User: The target is a bacterial MucR family transcriptional regulator, possibly one domain of it: MTEETDFVLLAADVVSAYVSNNSVAAADLPALIKSVHAALGTAASGKVEAPVVELTPAVSVKKSVTPDFIICLEDGKRFKSLKRHLKTAYDMTPNDYRAKWGLPSDYPMVAPNYAAARSELARKSGLGQSRAKAAPKAAAPTPAKRGRKAAT
The starting design is an 89-residue minibinder: SRHRERRKRRAGRRDLRRLERSARVIIEYAARAGASARPVIREFLRLAEILLLALAREHGVTDPRLVERIVRRFLREFRRRLERIARAQ

A model of the two together, with the target as the first chain:
Amino acid sequence: MTEETDFVLLAADVVSAYVSNNSVAAADLPALIKSVHAALGTAASGKVEAPVVELTPAVSVKKSVTPDFIICLEDGKRFKSLKRHLKTAYDMTPNDYRAKWGLPSDYPMVAPNYAAARSELARKSGLGQSRAKAAPKAAAPTPAKRGRKAAT
Amino acid sequence: SRHRERRKRRAGRRDLRRLERSARVIIEYAARAGASARPVIREFLRLAEILLLALAREHGVTDPRLVERIVRRFLREFRRRLERIARAQ
């Protein structure tokens, strides 16, 4: 039995015992498995430093959201929508991603300007509020029951 | 010797069953929490690959194409077992 096989089995046993006796967010399980396995290998190699497997975002969380794109904290790549990227590259849901990085539940998965553009397009094409496009806009009449804004 | 090789094969199967038992615990935990087991299964496939490659080296299997075929076949079967565990939840 090699040290590699021992570390694999020990890491699995440690995490299995830990979740049997402790509360762990399910989104943290893959990272926990990876970290315990890496830490066992580091200890055996005589390194005193932990591996650099801590959750370090590729950019700061504050800078990750821009009006036109969101920067993925996993890899630093820019997207107008993160959901598909997280699923295809990392097999994560948006909630898994938010939990992993400690993000608020309202952290966007779609860049603000992109979301606004999509909402406006959906309103015009899918909601039936306005189907006109092309017609020149007449000036809106002023709402003018004017006498006095009397009031109060 | 033949005895040594039979002991190594039995030890290898024991190691893989042990890995699967630990995976079951963690997959069941994720399912009880209402979470997808797919990220956990992916990590256990990575661990199983490491274990299988180490076992191949211990048995003196050095042909990289043969090793790749054996490992790939085993990982497909291991994935199916873990996915059945997840579905049973």
Where do they meet?

Reply: The binder's first two helices cover a largely helical site, including the target's nonpolar Val8, Leu9, Ala12, Val15, Leu29 and Ile33 and its acidic Glu4 and Asp13. All structures and outcomes here are computed predictions, unverified by measurement.

User: Should I worry that changing binder arginine 79 to glutamate might wreck binding?

Reply: No, it is predicted to enhance binding, and it is carried forward. Neither residue makes steady target contact from this position on the third helix, so the contacts don't explain the gain.

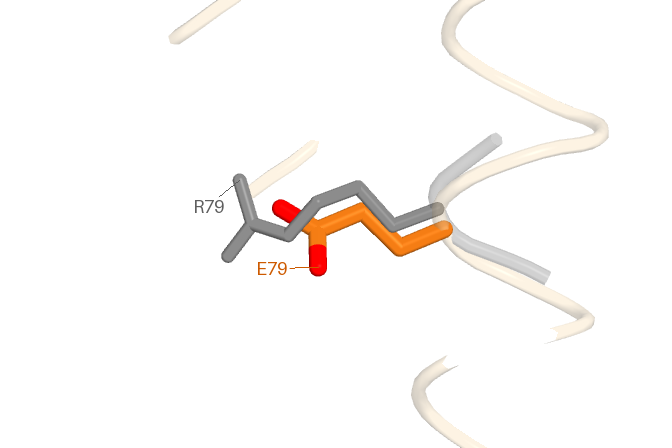
Arginine 79 to glutamate, old side chain gray and new orange, with no target residue (otherwise blue) near enough to draw. Dashes in these pictures mark polar contacts in a single prediction; the text counts only contacts that most of the models share.

User: Would alanine 30 to valine bind any differently from the best design so far?

Reply: Essentially no differently, by prediction, so it is set aside. On the first helix, alanine grazes target Ala26 and Leu29, while the larger valine rests against Ala26. Binder Val40 trades target Leu29 for Pro30.

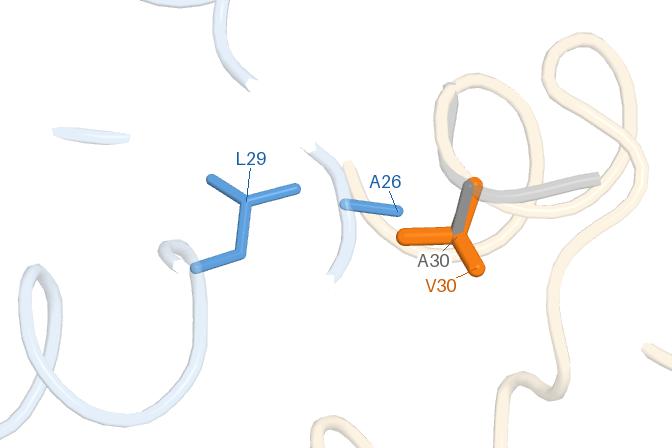
Alanine 30 to valine, with target Ala26 and Leu29.

User: Are alanine 33 to methionine and phenylalanine 44 to methionine tolerated without loss of affinity?

Reply: Yes, predicted affinity even improves, and both are kept. Binder position 33 still only brushes target Ala26. On the second helix, Met44 retains target Ile33 but gives up Ala12. The contacts offer no clear explanation, and neither substitution can be credited alone.

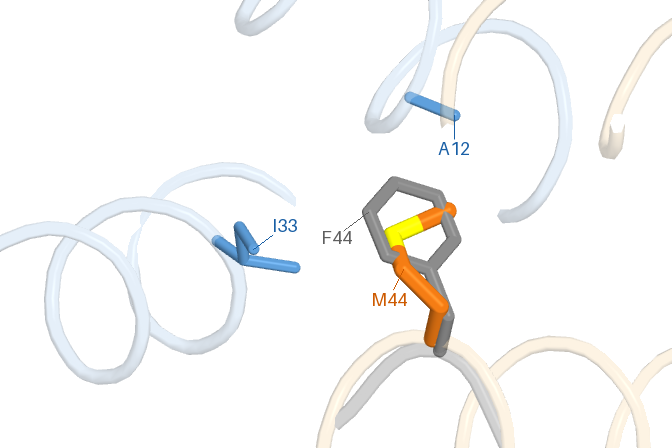
Phenylalanine 44 to methionine, with target Ala12 and Ile33.

User: Do tyrosine 29 to phenylalanine, alanine 54 to asparagine and arginine 57 to threonine make a better or worse binder?

Reply: A far worse one is predicted, with no reliable bound arrangement. Phenylalanine lacks the hydroxyl that probably makes binder Tyr29's hydrogen bond to the target's Val24 backbone, and threonine cannot replace Arg57's salt bridge to target Glu4, which binder Ala54 also touches. Any of the three could be responsible.

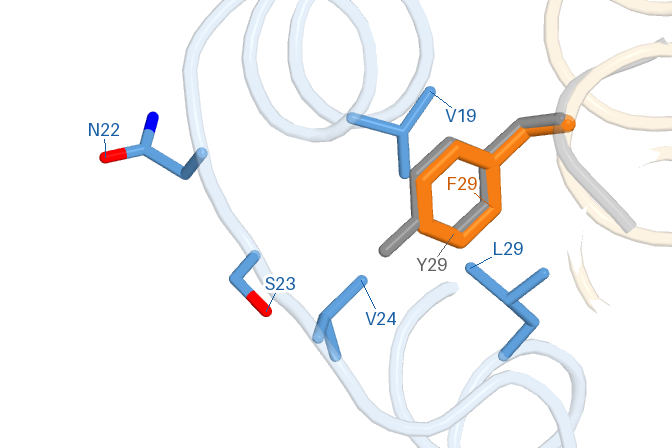
Tyrosine 29 to phenylalanine, with target Val19, Val24 and Leu29.

User: Would leucine 19 to methionine, isoleucine 26 to leucine and glutamate 43 to lysine disrupt binding?

Reply: Yes, modelled binding is severely disrupted, and the binder's placement is uncertain. Previously, Leu19 meets target Val8, Ile26 meets target Val15, Ser16 and Leu29, and Glu43 meets target Pro30 and Ile33. Altered shapes or the reversed charge may spoil that fit.

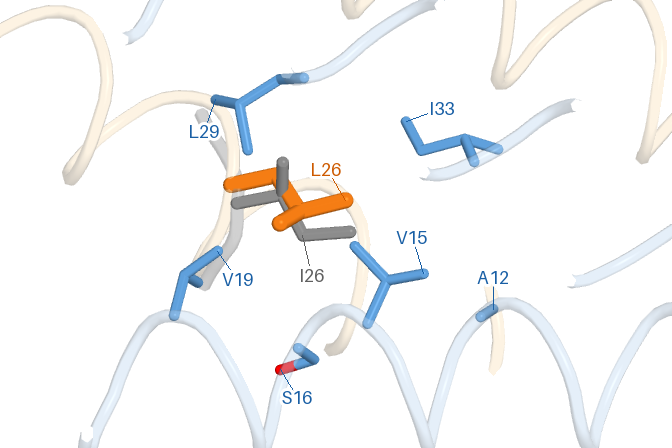
Isoleucine 26 to leucine, with target Val15, Ser16 and Leu29.

User: Would a variant with lysine 8 to methionine, isoleucine 26 to methionine and alanine 30 to valine outcompete the best design so far?

Reply: The predictions suggest it would, and all three are carried forward. Met26 keeps isoleucine's contacts and adds target Ala12 and Ile33, plausibly because its long, flexible chain spreads across this nonpolar patch. Val30 meets target Ala26 but makes little difference alone in the earlier variant, and binder position 8 has no lasting contact. Met26 is thus the likeliest contributor, though it isn't isolated.

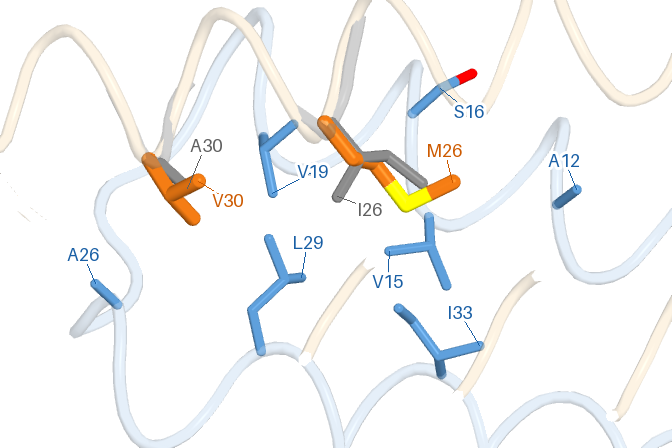
Isoleucine 26 to methionine and alanine 30 to valine, with target Ala12, Val15, Ala26 and Ile33.

User: Should I be worried about methionine 26 to leucine with arginine 57 to phenylalanine?

Reply: Yes, binding is predicted to worsen. Leu26 swaps target Ala12 for Val19, while Phe57 forfeits the salt bridge to target Glu4 and finds no steady partner. Either change could account for the decline.

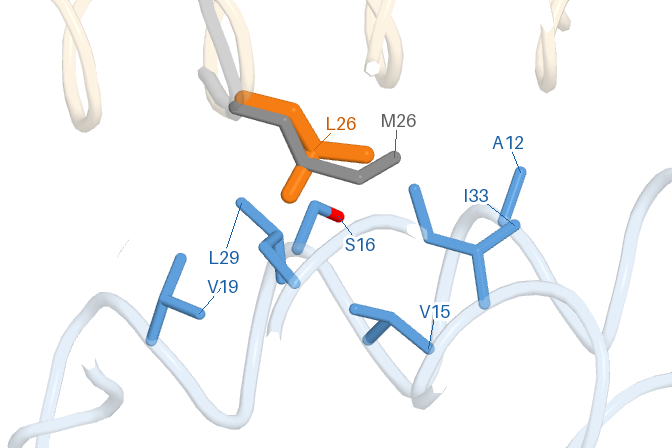
Methionine 26 to leucine, with target Ala12, Val19 and Ile33.

User: Would valine 25 to alanine with leucine 47 to isoleucine change binding?

Reply: Yes, it is expected to weaken. The smaller Ala25 hardly reaches target Ser16. Binder Leu47, on the second helix, spans target Val8, Ile33 and His37, whereas isoleucine, which branches nearer the backbone, keeps only Val8. Thinner packing is a plausible cause.

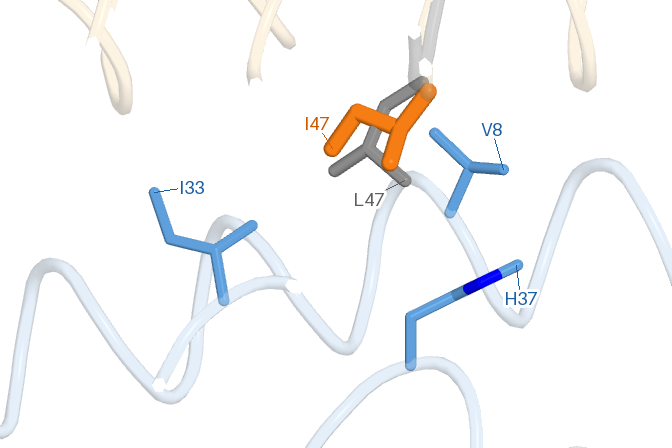
Leucine 47 to isoleucine, with target Val8, Ile33 and His37.

User: Does the binder tolerate methionine 44 to leucine, arginine 46 to glutamate and leucine 55 to glutamate?

Reply: Yes, with computed affinity about unchanged, so they aren't adopted. Glu46 replaces a like-charge pairing with a salt bridge to target Lys34, and position 55 still touches target Thr5. However, Leu44 loses target Ile33, and some first-helix contacts disappear. Gains and losses may cancel.

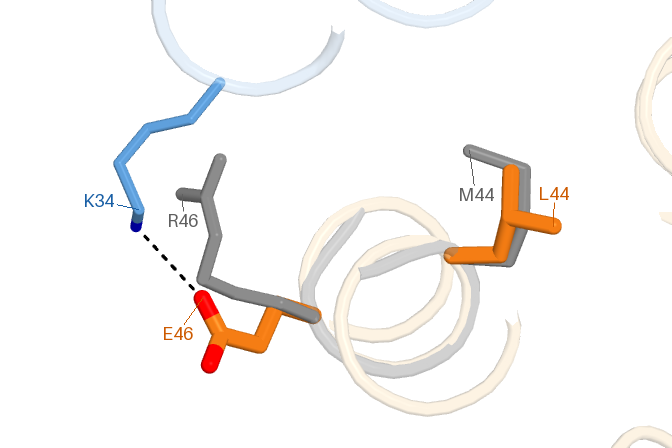
Arginine 46 to glutamate and methionine 44 to leucine, with target Lys34 and the old binder overlaid on the new pose.

User: Is the binder better or worse with leucine 19 to tryptophan, serine 22 to tyrosine and leucine 47 to asparagine?

Reply: Far worse, by prediction, and no dependable complex emerges. The small binder Ser22 sits against target Ala12 and hydrogen bonds to Asp13. Large rings there and beside target Val8 may crowd the interface, while Asn47 brings a polar group to largely nonpolar surroundings.

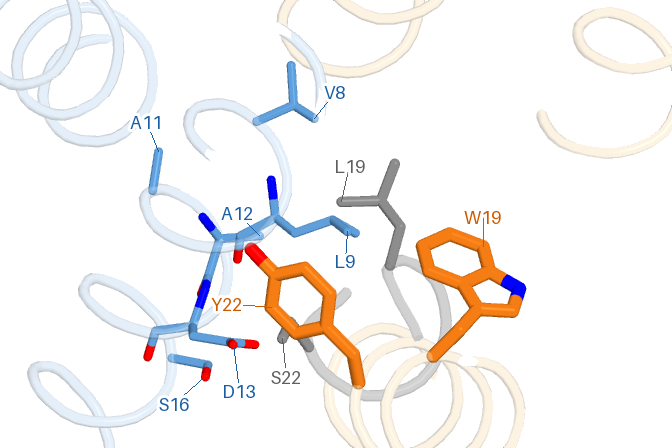
Serine 22 to tyrosine and leucine 19 to tryptophan, overlaid on the earlier pose, with target Val8, Ala12 and Asp13.

User: Would arginine 18 to histidine, alanine 54 to aspartate and glutamate 58 to histidine disrupt binding?

Reply: No, predicted binding looks undisturbed, and the best design so far stands. His18 keeps target Leu9 and exchanges the salt bridge with target Asp13 for a hydrogen bond. Asp54 adds hydrogen bonds to target Thr2 and Thr5, and position 58 stays against Thr2. These new bonds may offset the losses, which include binder Arg57's bridge to target Glu4.

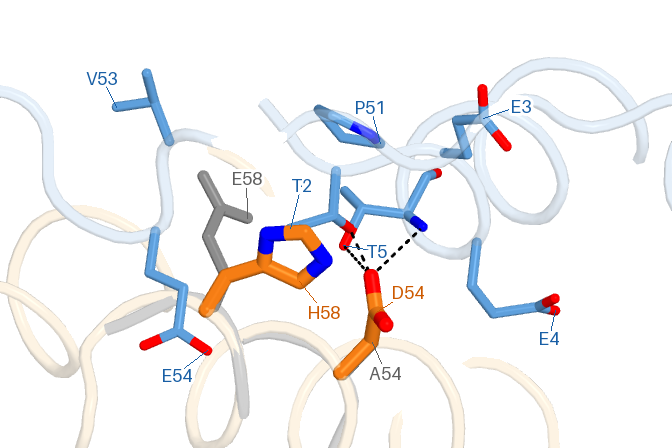
Alanine 54 to aspartate and glutamate 58 to histidine, with target Thr2, Glu4 and Thr5 and the old binder overlaid on the new pose.

User: Would serine 22 to methionine, proline 39 to leucine and methionine 44 to tyrosine let a variant outcompete the best design so far?

Reply: No, it is predicted to lose by a wide margin. Leu39 keeps target Pro30 and Tyr44 adds target Ala12. Met22 gains a backbone hydrogen bond to target Ser16, but target Asp13 loses both its hydrogen bond from binder position 22 and its salt bridge with binder Arg18. Met26 also leaves target Ala12 and Ser16. Stranding that acidic side chain may be costly.

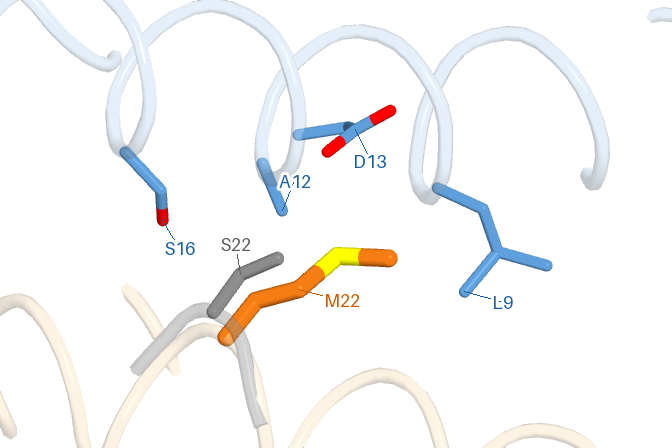
Serine 22 to methionine, with target Ala12, Asp13 and Ser16.

User: Might leucine 47 to threonine alone wreck binding?

Reply: Yes, binding is predicted to worsen greatly. Threonine loses target His37 and only skims Val8 and Ile33. The binder shifts, and its Leu19 and Ile50 come off target Val8. This isolates position 47, suggesting that a short, polar side chain cannot replace leucine's nonpolar reach.

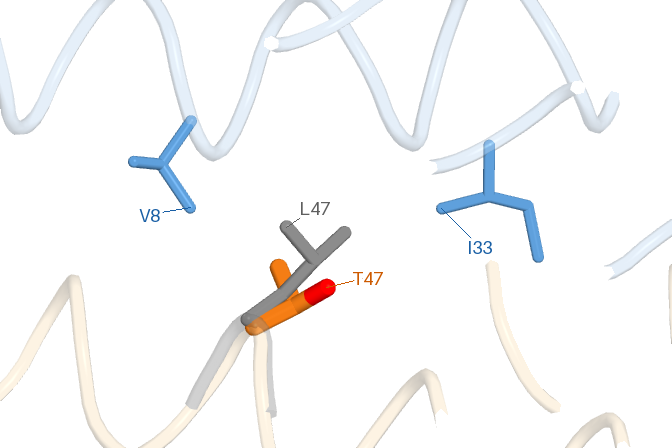
Leucine 47 to threonine, with target Val8 and Ile33 and the old binder overlaid on the new pose.

User: Would binding differ with isoleucine 50 to leucine, leucine 51 to phenylalanine and alanine 54 to glutamine?

Reply: Yes, it is modelled as weaker. Along the second helix, Leu50 loses target Val8 and merely grazes His37. Phe51 keeps target Thr5, Val8 and Leu9, and Gln54 adds target Thr5, which binder Leu55 loses. Reduced packing around Val8 may contribute.

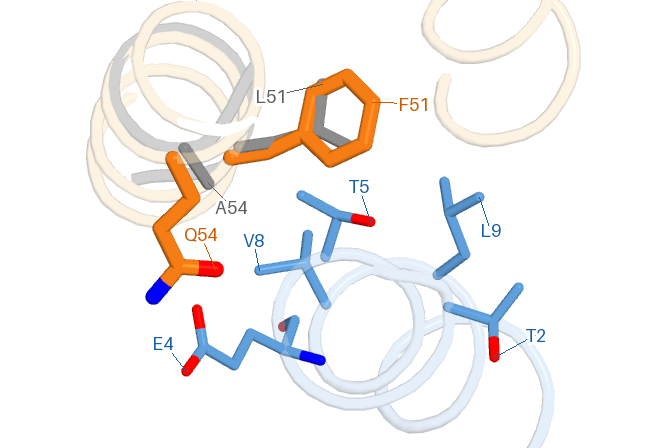
Leucine 51 to phenylalanine and alanine 54 to glutamine, with target Glu4, Thr5, Val8 and Leu9.

User: Are arginine 18 to methionine and glutamate 43 to valine tolerated?

Reply: No, predicted affinity falls sharply, with no trustworthy bound structure. Neutral Met18 cannot form a salt bridge with target Asp13, and the shorter Val43 may fit poorly against target Pro30 and Ile33. Their effects can't be separated.

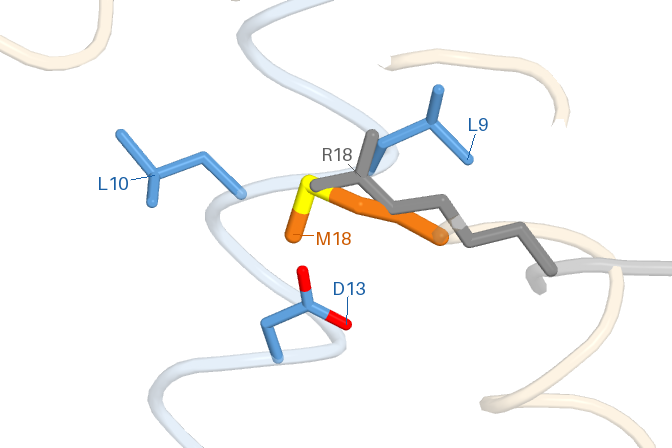
Arginine 18 to methionine, overlaid on the earlier pose, with target Leu9, Leu10 and Asp13.

User: Do valine 25 to alanine, methionine 26 to leucine and leucine 47 to isoleucine give a better or worse binder?

Reply: A worse one, by prediction. Ala25 again scarcely meets target Ser16, Ile47 loses target Ile33 and His37, and Leu26 loses target Ala12. New contacts from binder Tyr29 and Met33 apparently don't compensate.

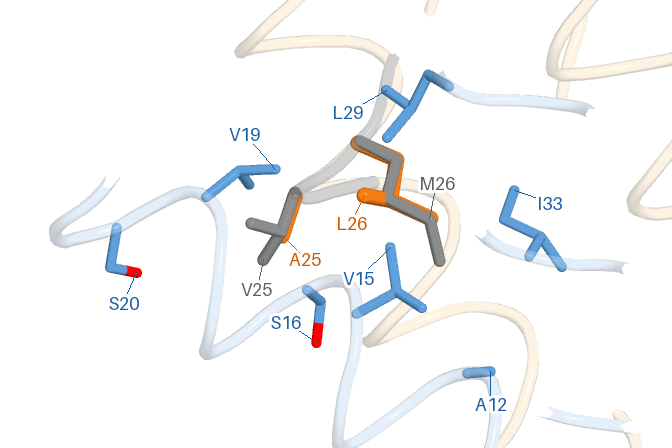
Methionine 26 to leucine and valine 25 to alanine, with target Ala12, Val15 and Ser16.

User: Would arginine 18 to tryptophan, serine 22 to leucine and methionine 33 to tyrosine disrupt binding?

Reply: Yes, severe disruption is predicted, and the binder can't be placed with confidence. Binder Met33 only brushes target Val24 and Ala26, so the likelier cause is replacing both polar partners of target Asp13 with bulky, hydrophobic residues.

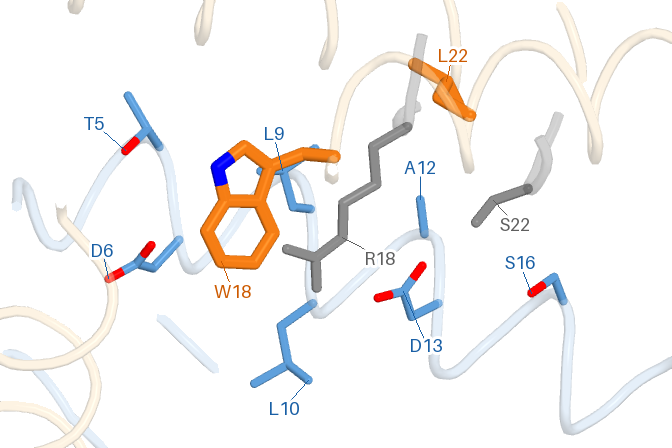
Arginine 18 to tryptophan and serine 22 to leucine, overlaid on the earlier pose, with target Leu9, Ala12 and Asp13.

User: Would a variant with methionine 26 to phenylalanine, alanine 35 to tyrosine and leucine 47 to tyrosine outcompete the best design so far?

Reply: No, it is expected to lose badly, with no reliable docking. Binder Ala35 lies in a loop just touching target Ala26, while Met26 and Leu47 both press against target Ile33. Rigid rings may be too bulky there, though none is tested alone.

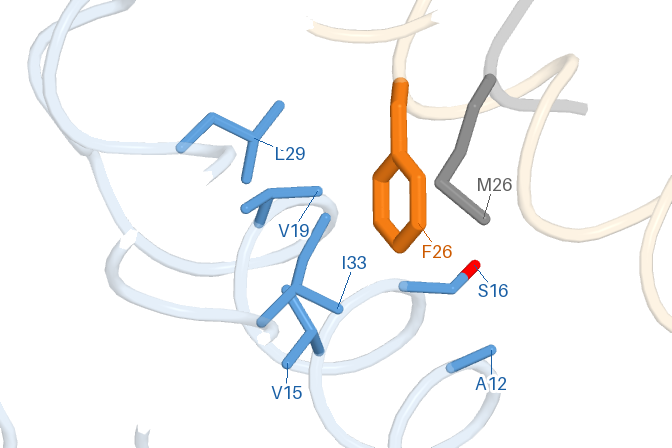
Methionine 26 to phenylalanine, with target Ala12, Val15, Leu29 and Ile33.

User: Which design is best overall?

Reply: This one: SRHRERRMRRAGRRDLRRLERSARVMIEYVARMGASARPVIREMLRLAEILLLALAREHGVTDPRLVERIVRRFLREFERRLERIARAQ
It carries lysine 8, isoleucine 26, alanine 33 and phenylalanine 44 each changed to methionine, plus alanine 30 to valine and arginine 79 to glutamate. It is predicted to bind far better than the start, through a confidently modelled interface.

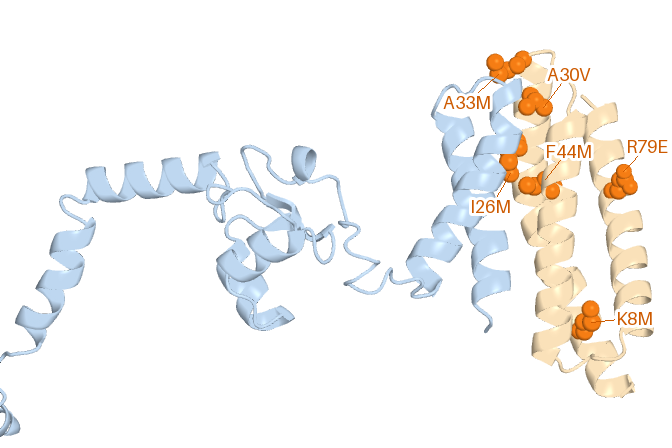
The final complex, target pale blue and binder pale orange, with side chains that differ from the start as orange spheres.

User: What does this target want from a binder?

Reply: The predictions favor closely fitted nonpolar side chains: a flexible methionine at binder position 26 reaching target Ala12, Val15, Leu29 and Ile33, and leucine at 47 spanning target Val8, Ile33 and His37. Binder Leu19, Ile50 and Leu51 complete the packing around Val8.

They also favor polar partners for target Asp13, with a small serine at binder position 22 and arginine, or possibly histidine, at 18. Binder Val25, Tyr29, Glu43 and Arg57 look worth keeping, although that evidence comes from combined substitutions. The clearest thing to avoid is a short, polar residue at 47. Less certainly, the predictions disfavor hydrophobic replacements at 18 and 22, and aromatic rings at 26 and 47.